# Design review: an antibody Fv against a RelE/ParE family toxin

Target, a type II toxin-antitoxin RelE/ParE family toxin from the DPANN group, possibly a single domain: MKKPVAVIYVGEAKEAHLRLQKIAEEEKSKGITNSDNQRILNSLKQKEEILKSDPQYGDHIPRKYLNRKIIKKYGTDSIWRLEITGFWRALYTLTGDVVEIQALILDIMNHDDYSKLFGYRKK

Starting Fv, heavy chain (HC) and light chain (LC): VH: EVQLVQSGGGLVKPGGSLRLSCAASGITLSDEEMSWVRQAPGKGLEWVSVIKSSGSTYYADSVKGRFTISRDNSKNTLYLQMNSLRAEDTAVYYCARAVLDPLLTRILDYWGQGTLVTVSS VL: DIQMTQSPSSLSASVGDRVTITCRASQSIVNELNWYQQKPGKAPKLLIYAADNLESGVPSRFSGSGSETEFTLTISSLHPDDFATYYCQQDALPYSFTFGQGTKVEIK

Predicted complex (target, then binder):
């Protein structure tokens, strides 16, 4: 019997997730269905269930690609990448205790912000 | 030096089974993400399956339910068990390591030499 | 699935020629496209990653460009060693990445 896995949105990811939920609710009240925001939110829900079954589903980012700014921003050097619908990415880390594993969602970003974060090293 | 040495191919009748092997040196397979990619004669490349360092596995729709990727960490060897083989499965099969490059694009940086599988009556 | 369509399917060129190969994606993949070279009887070799980044050890005559749905591999001055088949590959969707059908470059 495996430890349960909790998926928890923290910091910037918590704010982004709340913002997506609010926008999706507003879109539904206006009769808008199947928007990009709704697709992103639905994909996050699907990926949460996958992480509960397999917390190492994402890509473990090699430590050498995490500069000091990234490590300071998220407070960890063990960061995983989770691909969401097409062009969105979430970053998460794994922690836990004797009773559960925690997948802490650190950030949710579009491809442009993701690329800026990990750098365009042209040399 | 990383080397991926493949074996286990051959001729098999439709409906048959075959297991391909990919013995690794210079890397520890339990730490790696490994893929199988196939190439039908005169055709392009087609991704088949992946096993992550965690042991989680994923498959292309064309082989799902028929093929099983696995590894034996004590032998540092990757396997592809192919069941219910069809003529369309005839190809050269490559094992390859998948890694993230500096821009975090998934690439296949080391490849085995390829193993021919022929499915024919 | 994201389909990758390469053009042309084959071409013949002389040593010294500029060669251009294109790859079109059925939907936007931003810049998550790689180029591989495969010589007869050999496994593929990575040339370009993330649309326009040259892999270490690859000659500077190779370059990549493009974004979204349209990508180009260019060989500025063809060498005899460049006789091969070239494949684009998208990795934008997890566990659903696909290759183009290939472009065979033959030297006259």
């Amino acid at each position: 019997m495996k430890k349960p896995v909790a998926v928890i949105y923290v910091g910037e990811a918590k704010e982004a997730h709340l913002r997506l939920q609010k926008i999706a609710e507003e879109e539904k009240s206006k009769g808008i269905t199947n928007s990009d925001n709704q697709r992103i939110l639905n994909s996050l829900k699907q990926k949460e269930e996958i992480l509960k079954s397999d917390p190492q589903y994402g890509d473990h980012i090699p430590r050498k690609y995490l500069n000091r700014k990234i490590i300071k921003k998220y407070g960890t050097d063990s960061i995983w990448r989770l691909e969401i619908t097409g062009f969105w990415r979430a970053l998460y880390t794994l922690t836990g205790d004797v009773v559960e594993i925690q997948a802490l969602i650190l950030d949710i970003m579009n491809h442009d912000d993701y690329s800026k974060l990990f750098g365009y090293r042209k040399k | 030096e990383v080397q991926l040495v493949q074996s286990g191919g051959g001729l098999v009748k439709p409906g048959g089974s075959l297991r391909l092997s990919c013995a690794a040196s210079g890397i520890t397979l339990s730490d790696e993400e490994m893929s199988w990619v196939r190439q039908a004669p005169g055709k392009g490349l087609e991704w088949v399956s992946v096993i992550k360092s965690s042991g989680s596995t994923y498959y292309a729709d064309s082989v799902k339910g028929r093929f099983t990727i696995s590894r034996d960490n004590s032998k540092n060897t990757l396997y592809l068990q192919m069941n219910s083989l069809r003529a369309e499965d005839t190809a050269v099969y490559y094992c390859a390591r998948a890694v993230l490059d500096p821009l975090l694009t998934r690439i296949l940086d080391y490849w085995g030499q390829g193993t021919l599988v022929t499915v024919s009556s | 699935d994201i389909q990758m369509t390469q053009s042309p399917s084959s071409l013949s060129a002389s040593v010294g020629d500029r060669v251009t190969i294109t790859c079109r994606a059925s939907q936007s993949i931003v810049n998550e496209l790689n180029w591989y070279q495969q010589k007869p009887g050999k496994a593929p070799k990575l040339l370009i990653y993330a649309a326009d980044n040259l892999e270490s050890g690859v000659p500077s005559r190779f370059s990549g460009s493009g974004s979204e749905t349209e990508f180009t591999l260019t060989i500025s001055s063809l060498h005899p060693d460049d006789f091969a088949t070239y494949y684009c590959q998208q990795d934008a969707l997890p566990y659903s990445f696909t290759f183009g059908q290939g472009t065979k470059v033959e030297i006259k």

The site combined a target loop spanning Asp54 to Pro62, strand residues Arg81, Glu83 and Arg89, loop residue Phe87, and helical Tyr65, His111, Tyr114 and Phe118. HC CDR-H2 met the long loop, CDR-H3 reached from there to the helices, and the LC covered the area around Phe87.

Numbering is sequential along each chain, and residues without an HC or LC label belong to the target. All structures and binding effects were computed, not measured, and may be mistaken. Each candidate made one replacement in the running best and was compared with it.

## 1. HC Ser56Ala

HC Ser56, in CDR-H2, hydrogen-bonded to Asp54. The predicted effect of alanine was negative, and the starting design remained the running best. No reliable pose emerged, but alanine probably gave up the hydrogen bond while offering little packing in return.

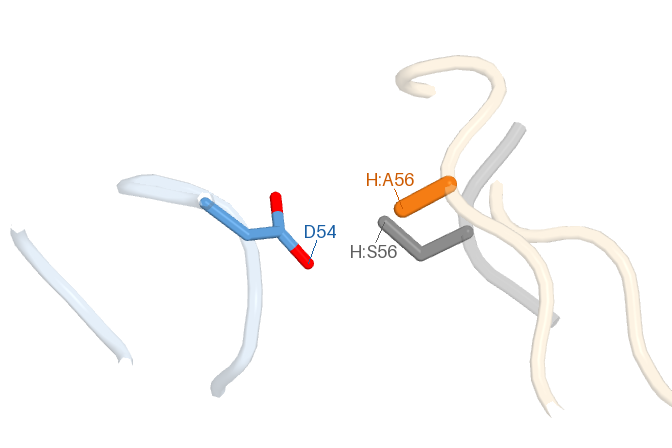
HC Ser56Ala near Asp54, with the old side chain gray, the new one orange and target residues blue. Dashes in these pictures mark polar contacts in a single prediction; the text follows the consensus of the predictions, so the two can differ.

## 2. HC Leu104Phe

HC Leu104, in CDR-H3, nestled against Ile61, Tyr65, Tyr114 and Phe118, and its backbone hydrogen-bonded to Arg81. The candidate was a poorer predicted binder and was dropped. Its pose was uncertain; a rigid ring may not have fitted the space leucine occupied.

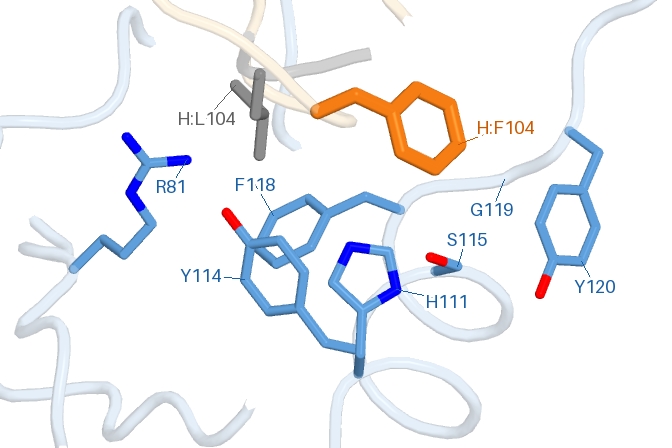
HC Leu104Phe overlaid on the earlier pose, near Arg81, Tyr114 and Phe118.

## 3. HC Ser56Met

This replacement exchanged the hydroxyl bonded to Asp54 for a long, flexible side chain. Predicted binding was about unchanged, so serine stayed. Methionine rested against Asp54, and HC Lys52 gained a hydrogen bond to the Gln56 backbone. These contacts may have provided compensation that alanine could not.

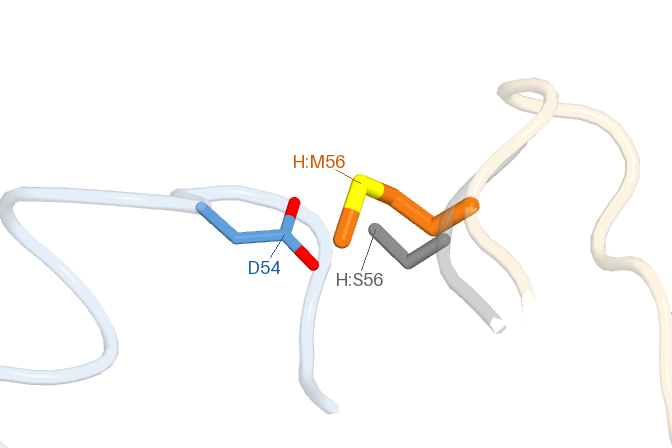
HC Ser56Met beside Asp54.

## 4. HC Leu103His

HC Leu103, in CDR-H3, only grazed Gly119. Histidine was predicted to improve binding, and this candidate became the running best. The new residue packed against Tyr120 and hydrogen-bonded to it through the backbone, while HC Tyr58 gained a hydrogen bond to Asp54. An underused position had apparently found a partner.

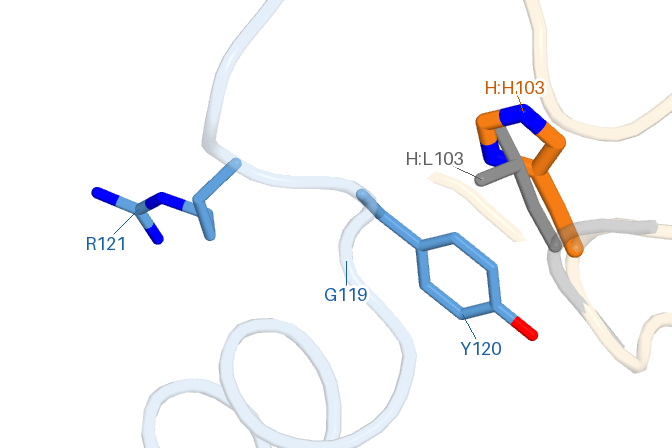
HC Leu103His with Gly119, Tyr120 and Arg121.

## 5. HC Ala98Lys

HC Ala98, in CDR-H3, had no consistent contact with the target. Lysine gave a better predicted binder and was carried forward. It formed a salt bridge with Asp59, probably helping because it had both the reach and the complementary charge that alanine lacked.

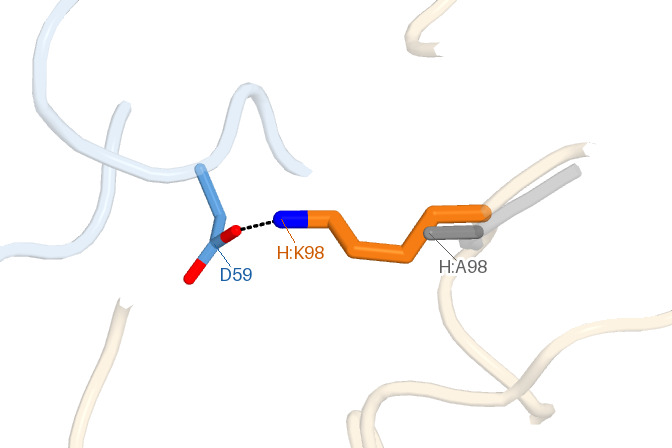
HC Ala98Lys with Asp59.

## 6. HC Ser54Asp

HC Ser54, in CDR-H2, lay against Gln56. The candidate was inferior by the computed score and was set aside. Aspartate still touched Gln56, but the pose shifted: HC Lys52 lost its packing on Tyr57, and HC Ser56 its hydrogen bond to Asp54. Repulsion from the target's Asp54 was a plausible cause.

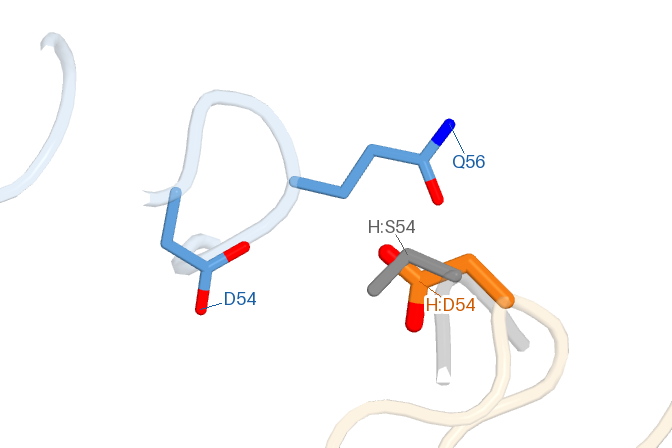
HC Ser54Asp near the target's Asp54 and Gln56.

## 7. HC Arg106Gln

In the running best, HC Arg106 of CDR-H3 packed against Asp59 and formed salt bridges with both Asp59 and Glu83, despite lying near the like-charged Arg81. Glutamine was predicted to impair binding severely and was rejected. No dependable pose was found, but a neutral amide could not have kept either salt bridge.

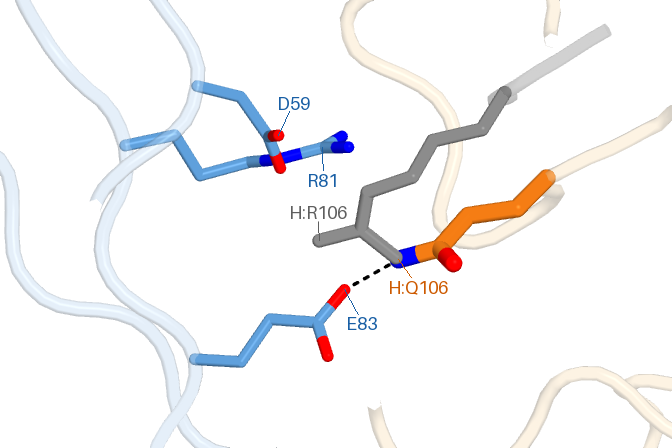
HC Arg106Gln among Asp59, Arg81 and Glu83.

## 8. HC Arg106Lys

Lysine changed the shape of the group linking Asp59 and Glu83 while keeping its charge. The predicted effect was negative, and arginine was retained. Only the Glu83 bridge survived, and packing was lost between HC Leu100 and Asp59 and between HC Leu104 and Ile61. Arginine's broad guanidinium seemed better able to span both acids.

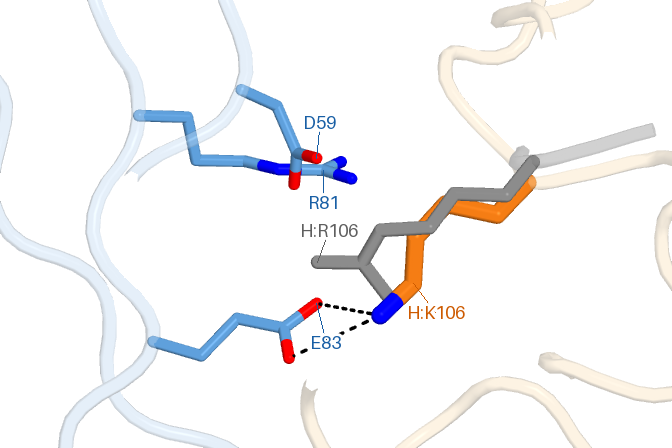
HC Arg106Lys among Asp59, Arg81 and Glu83.

## 9. HC Arg106Asp

This replacement reversed the charge facing Asp59, Glu83 and Arg81. The candidate was a far poorer predicted binder and was discarded. It could not be placed with confidence. Any attraction to Arg81 was presumably outweighed by lost salt bridges and repulsion from the two acids.

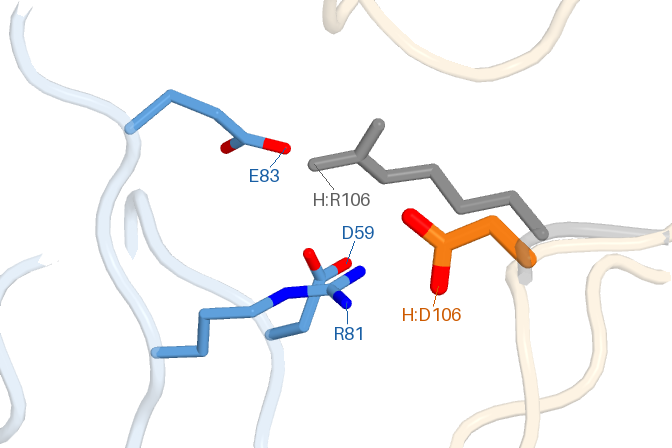
HC Arg106Asp overlaid on the earlier pose, near Asp59, Arg81 and Glu83.

## 10. HC Asp101Trp

HC Asp101, in CDR-H3, made only glancing contact with Tyr65. Tryptophan had a strongly negative predicted effect and was not kept. Yet it packed against Ile61, Pro62, Tyr65 and Arg81, and LC Ile29 and LC Glu32 gained contact with Phe87. These additions did not explain the result, although the bulky ring may have crowded the surface HC Leu104 used.

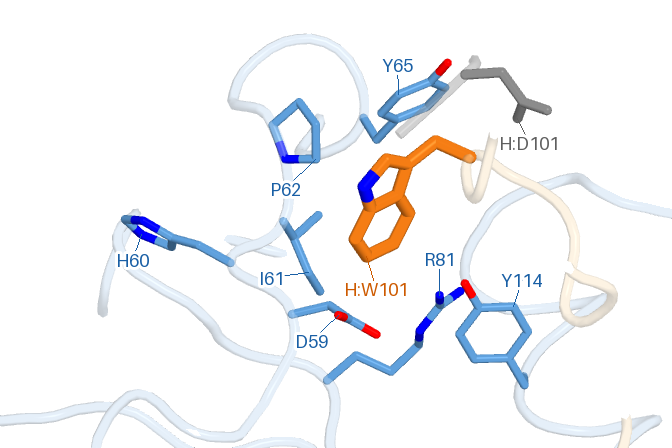
HC Asp101Trp with Ile61, Pro62, Tyr65 and Arg81.

## 11. HC Lys52Ile

HC Lys52, in CDR-H2, hydrogen-bonded to the backbone of Gln56, Tyr57 and Gly58 and packed against the first two. The replacement was predicted to impair binding, so lysine stayed. Isoleucine merely brushed Asp54 and Gln56. LC Ile29 and LC Glu32 again reached Phe87, while LC Pro94 left Glu83. Losing the amine that held the target loop was the likely cost.

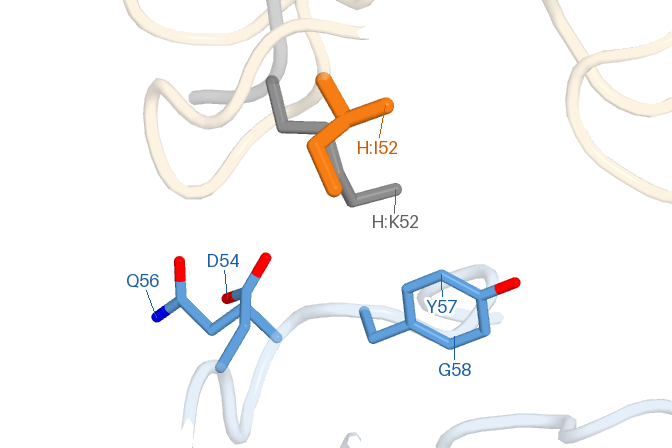
HC Lys52Ile beside Asp54, Gln56, Tyr57 and Gly58.

## 12. HC Leu104Ile

HC Leu104 now contacted Ile61, Tyr65 and Phe118, with its backbone still bonded to Arg81. Its isomer proved far inferior by the computed score and was dropped. No convincing pose resulted. Together with phenylalanine, this suggested that shape mattered beyond hydrophobicity, since isoleucine differs only in branching nearer the backbone.

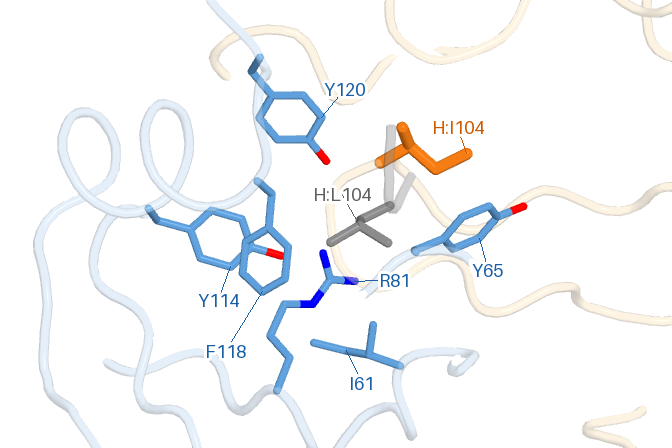
HC Leu104Ile overlaid on the earlier pose, near Ile61, Tyr65, Arg81 and Phe118.

## 13. HC His103Pro

HC His103 rested against Tyr120. Proline made a poorer predicted binder, and histidine was retained. The proline contacted Tyr65, Phe118 and Tyr120, with backbone hydrogen bonds to Arg81 and Tyr114. HC Asp101 gained bonds to Lys64 and Tyr65, and HC Pro102 reached Tyr120. However, HC Leu104 lost its packing on Ile61, Tyr65 and Phe118, suggesting that the loop had traded a good anchor for less useful contacts.

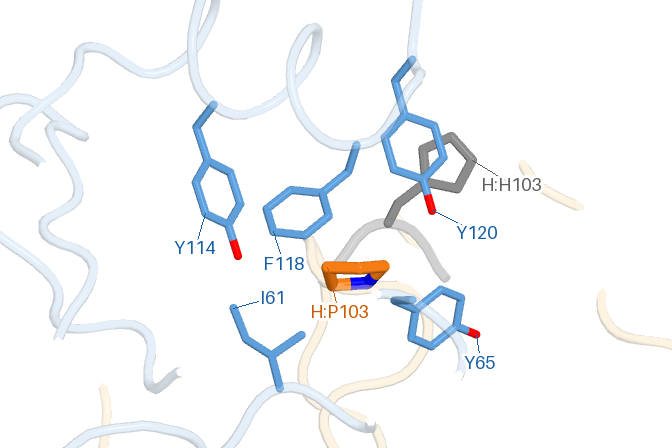
HC His103Pro near Tyr65, Tyr114, Phe118 and Tyr120, with the earlier binder overlaid on the new pose.

## 14. HC Ser54Gln

This replacement lengthened the side chain lying against Gln56 without charging it. The predicted effect was essentially neutral, and serine stayed. Glutamine kept the packing and added a hydrogen bond to Gln56, perhaps offset by HC Lys52 losing its packing on Tyr57. Its tolerance pointed to charge as aspartate's problem here.

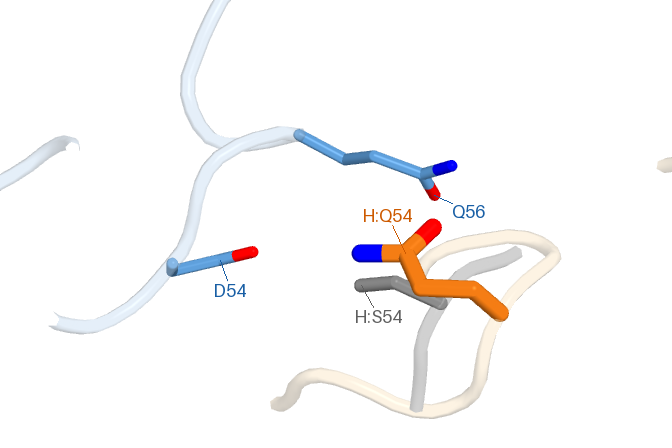
HC Ser54Gln near Asp54 and Gln56.

## 15. HC Asp101Ser

A small neutral residue replaced the aspartate that skimmed Tyr65. It was predicted to improve binding greatly, and the candidate became the running best. Serine also only skimmed Tyr65, so the contacts did not account for the gain. Removing a charge without adding tryptophan's bulk may have eased desolvation or suited the loop's conformation.

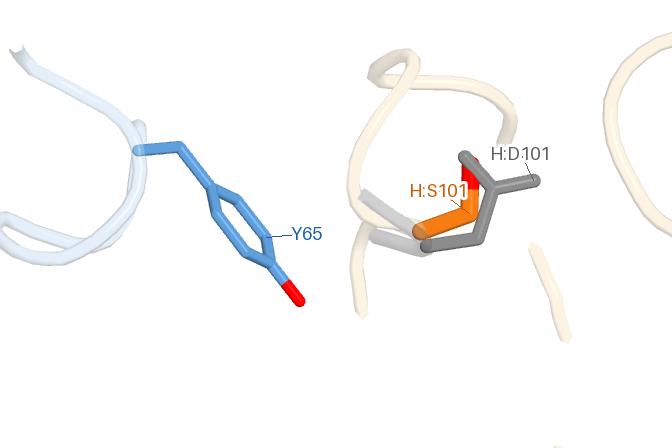
HC Asp101Ser beside Tyr65.

## 16. LC Asn31Asp

LC Asn31, in CDR-L1, lightly touched His111. The candidate was about level by the computed score and was not adopted. Aspartate made the same faint contact, so the position was probably too peripheral for the charge to matter.

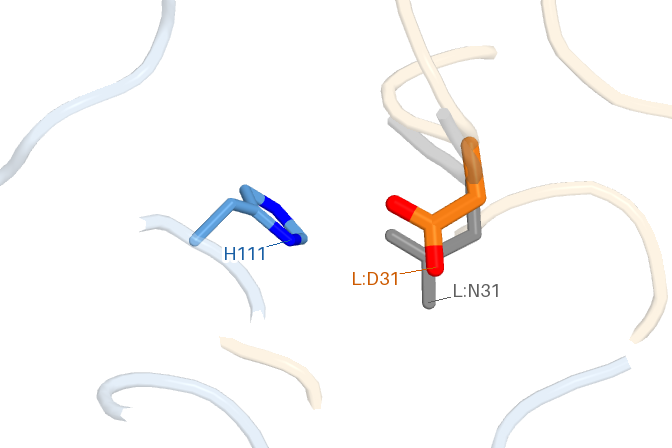
LC Asn31Asp beside His111.

## 17. LC Glu32Asp

LC Glu32, in CDR-L1, formed a salt bridge with Arg89. Shortening it left predicted binding much the same, and glutamate stayed. Aspartate preserved the bridge, suggesting that either acid could reach.

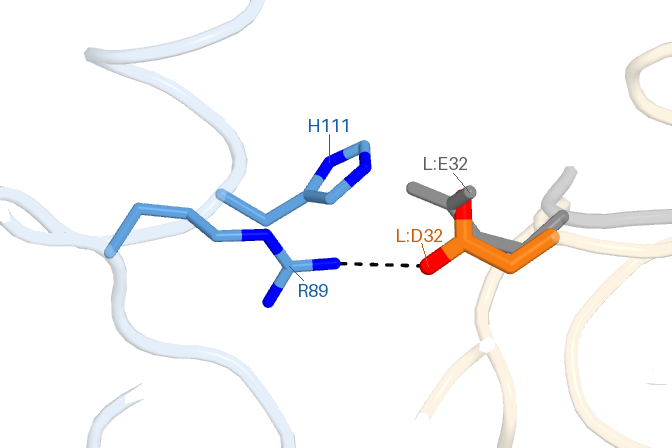
LC Glu32Asp with Arg89 and His111.

## The best design

Candidate 15 was the best overall, with this sequence: VH: EVQLVQSGGGLVKPGGSLRLSCAASGITLSDEEMSWVRQAPGKGLEWVSVIKSSGSTYYADSVKGRFTISRDNSKNTLYLQMNSLRAEDTAVYYCARKVLSPHLTRILDYWGQGTLVTVSS VL: DIQMTQSPSSLSASVGDRVTITCRASQSIVNELNWYQQKPGKAPKLLIYAADNLESGVPSRFSGSGSETEFTLTISSLHPDDFATYYCQQDALPYSFTFGQGTKVEIK

It carried HC Ala98Lys, HC Asp101Ser and HC Leu103His, all in CDR-H3. It was a far better predicted binder than the start, although its modelled interface was only moderately confident.

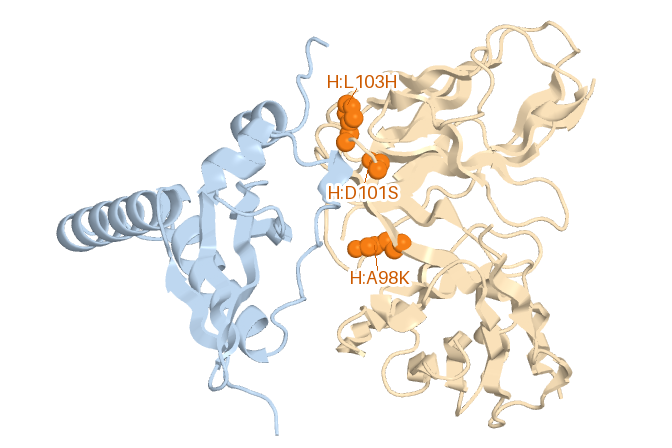
The final complex, with the target pale blue, the binder pale orange and side chains that differ from the start as orange spheres.

## What this target wants from a binder

The predictions favored positive charge facing the target's acids: HC Arg106 spanning Asp59 and Glu83, and HC Lys98 adding a bridge to Asp59. They also favored leucine at HC 104 against Ile61, Tyr65 and Phe118, and lysine at HC 52 along the backbone from Gln56 to Gly58. Within CDR-H3, small neutral serine was preferred at HC 101 and histidine at HC 103, although the latter's Tyr120 contact was not evident in the final model.

The edges were more permissive in the calculations. HC 54 accepted serine or glutamine, HC 56 serine or methionine, LC 31 asparagine or aspartate, and LC 32 either acid opposite Arg89. HC Tyr58, HC Leu100, HC Pro102, LC Val30, LC Pro94 and LC Tyr95 made contacts but went untested.

The predictions argued against replacing HC Arg106, HC Leu104 or HC Lys52, even with similar side chains at the first two. They also disfavored aspartate at HC 54, alanine at HC 56, tryptophan at HC 101 and proline at HC 103. Overall, they favored preserving the existing anchors and refining lightly engaged neighbors over simply adding contacts.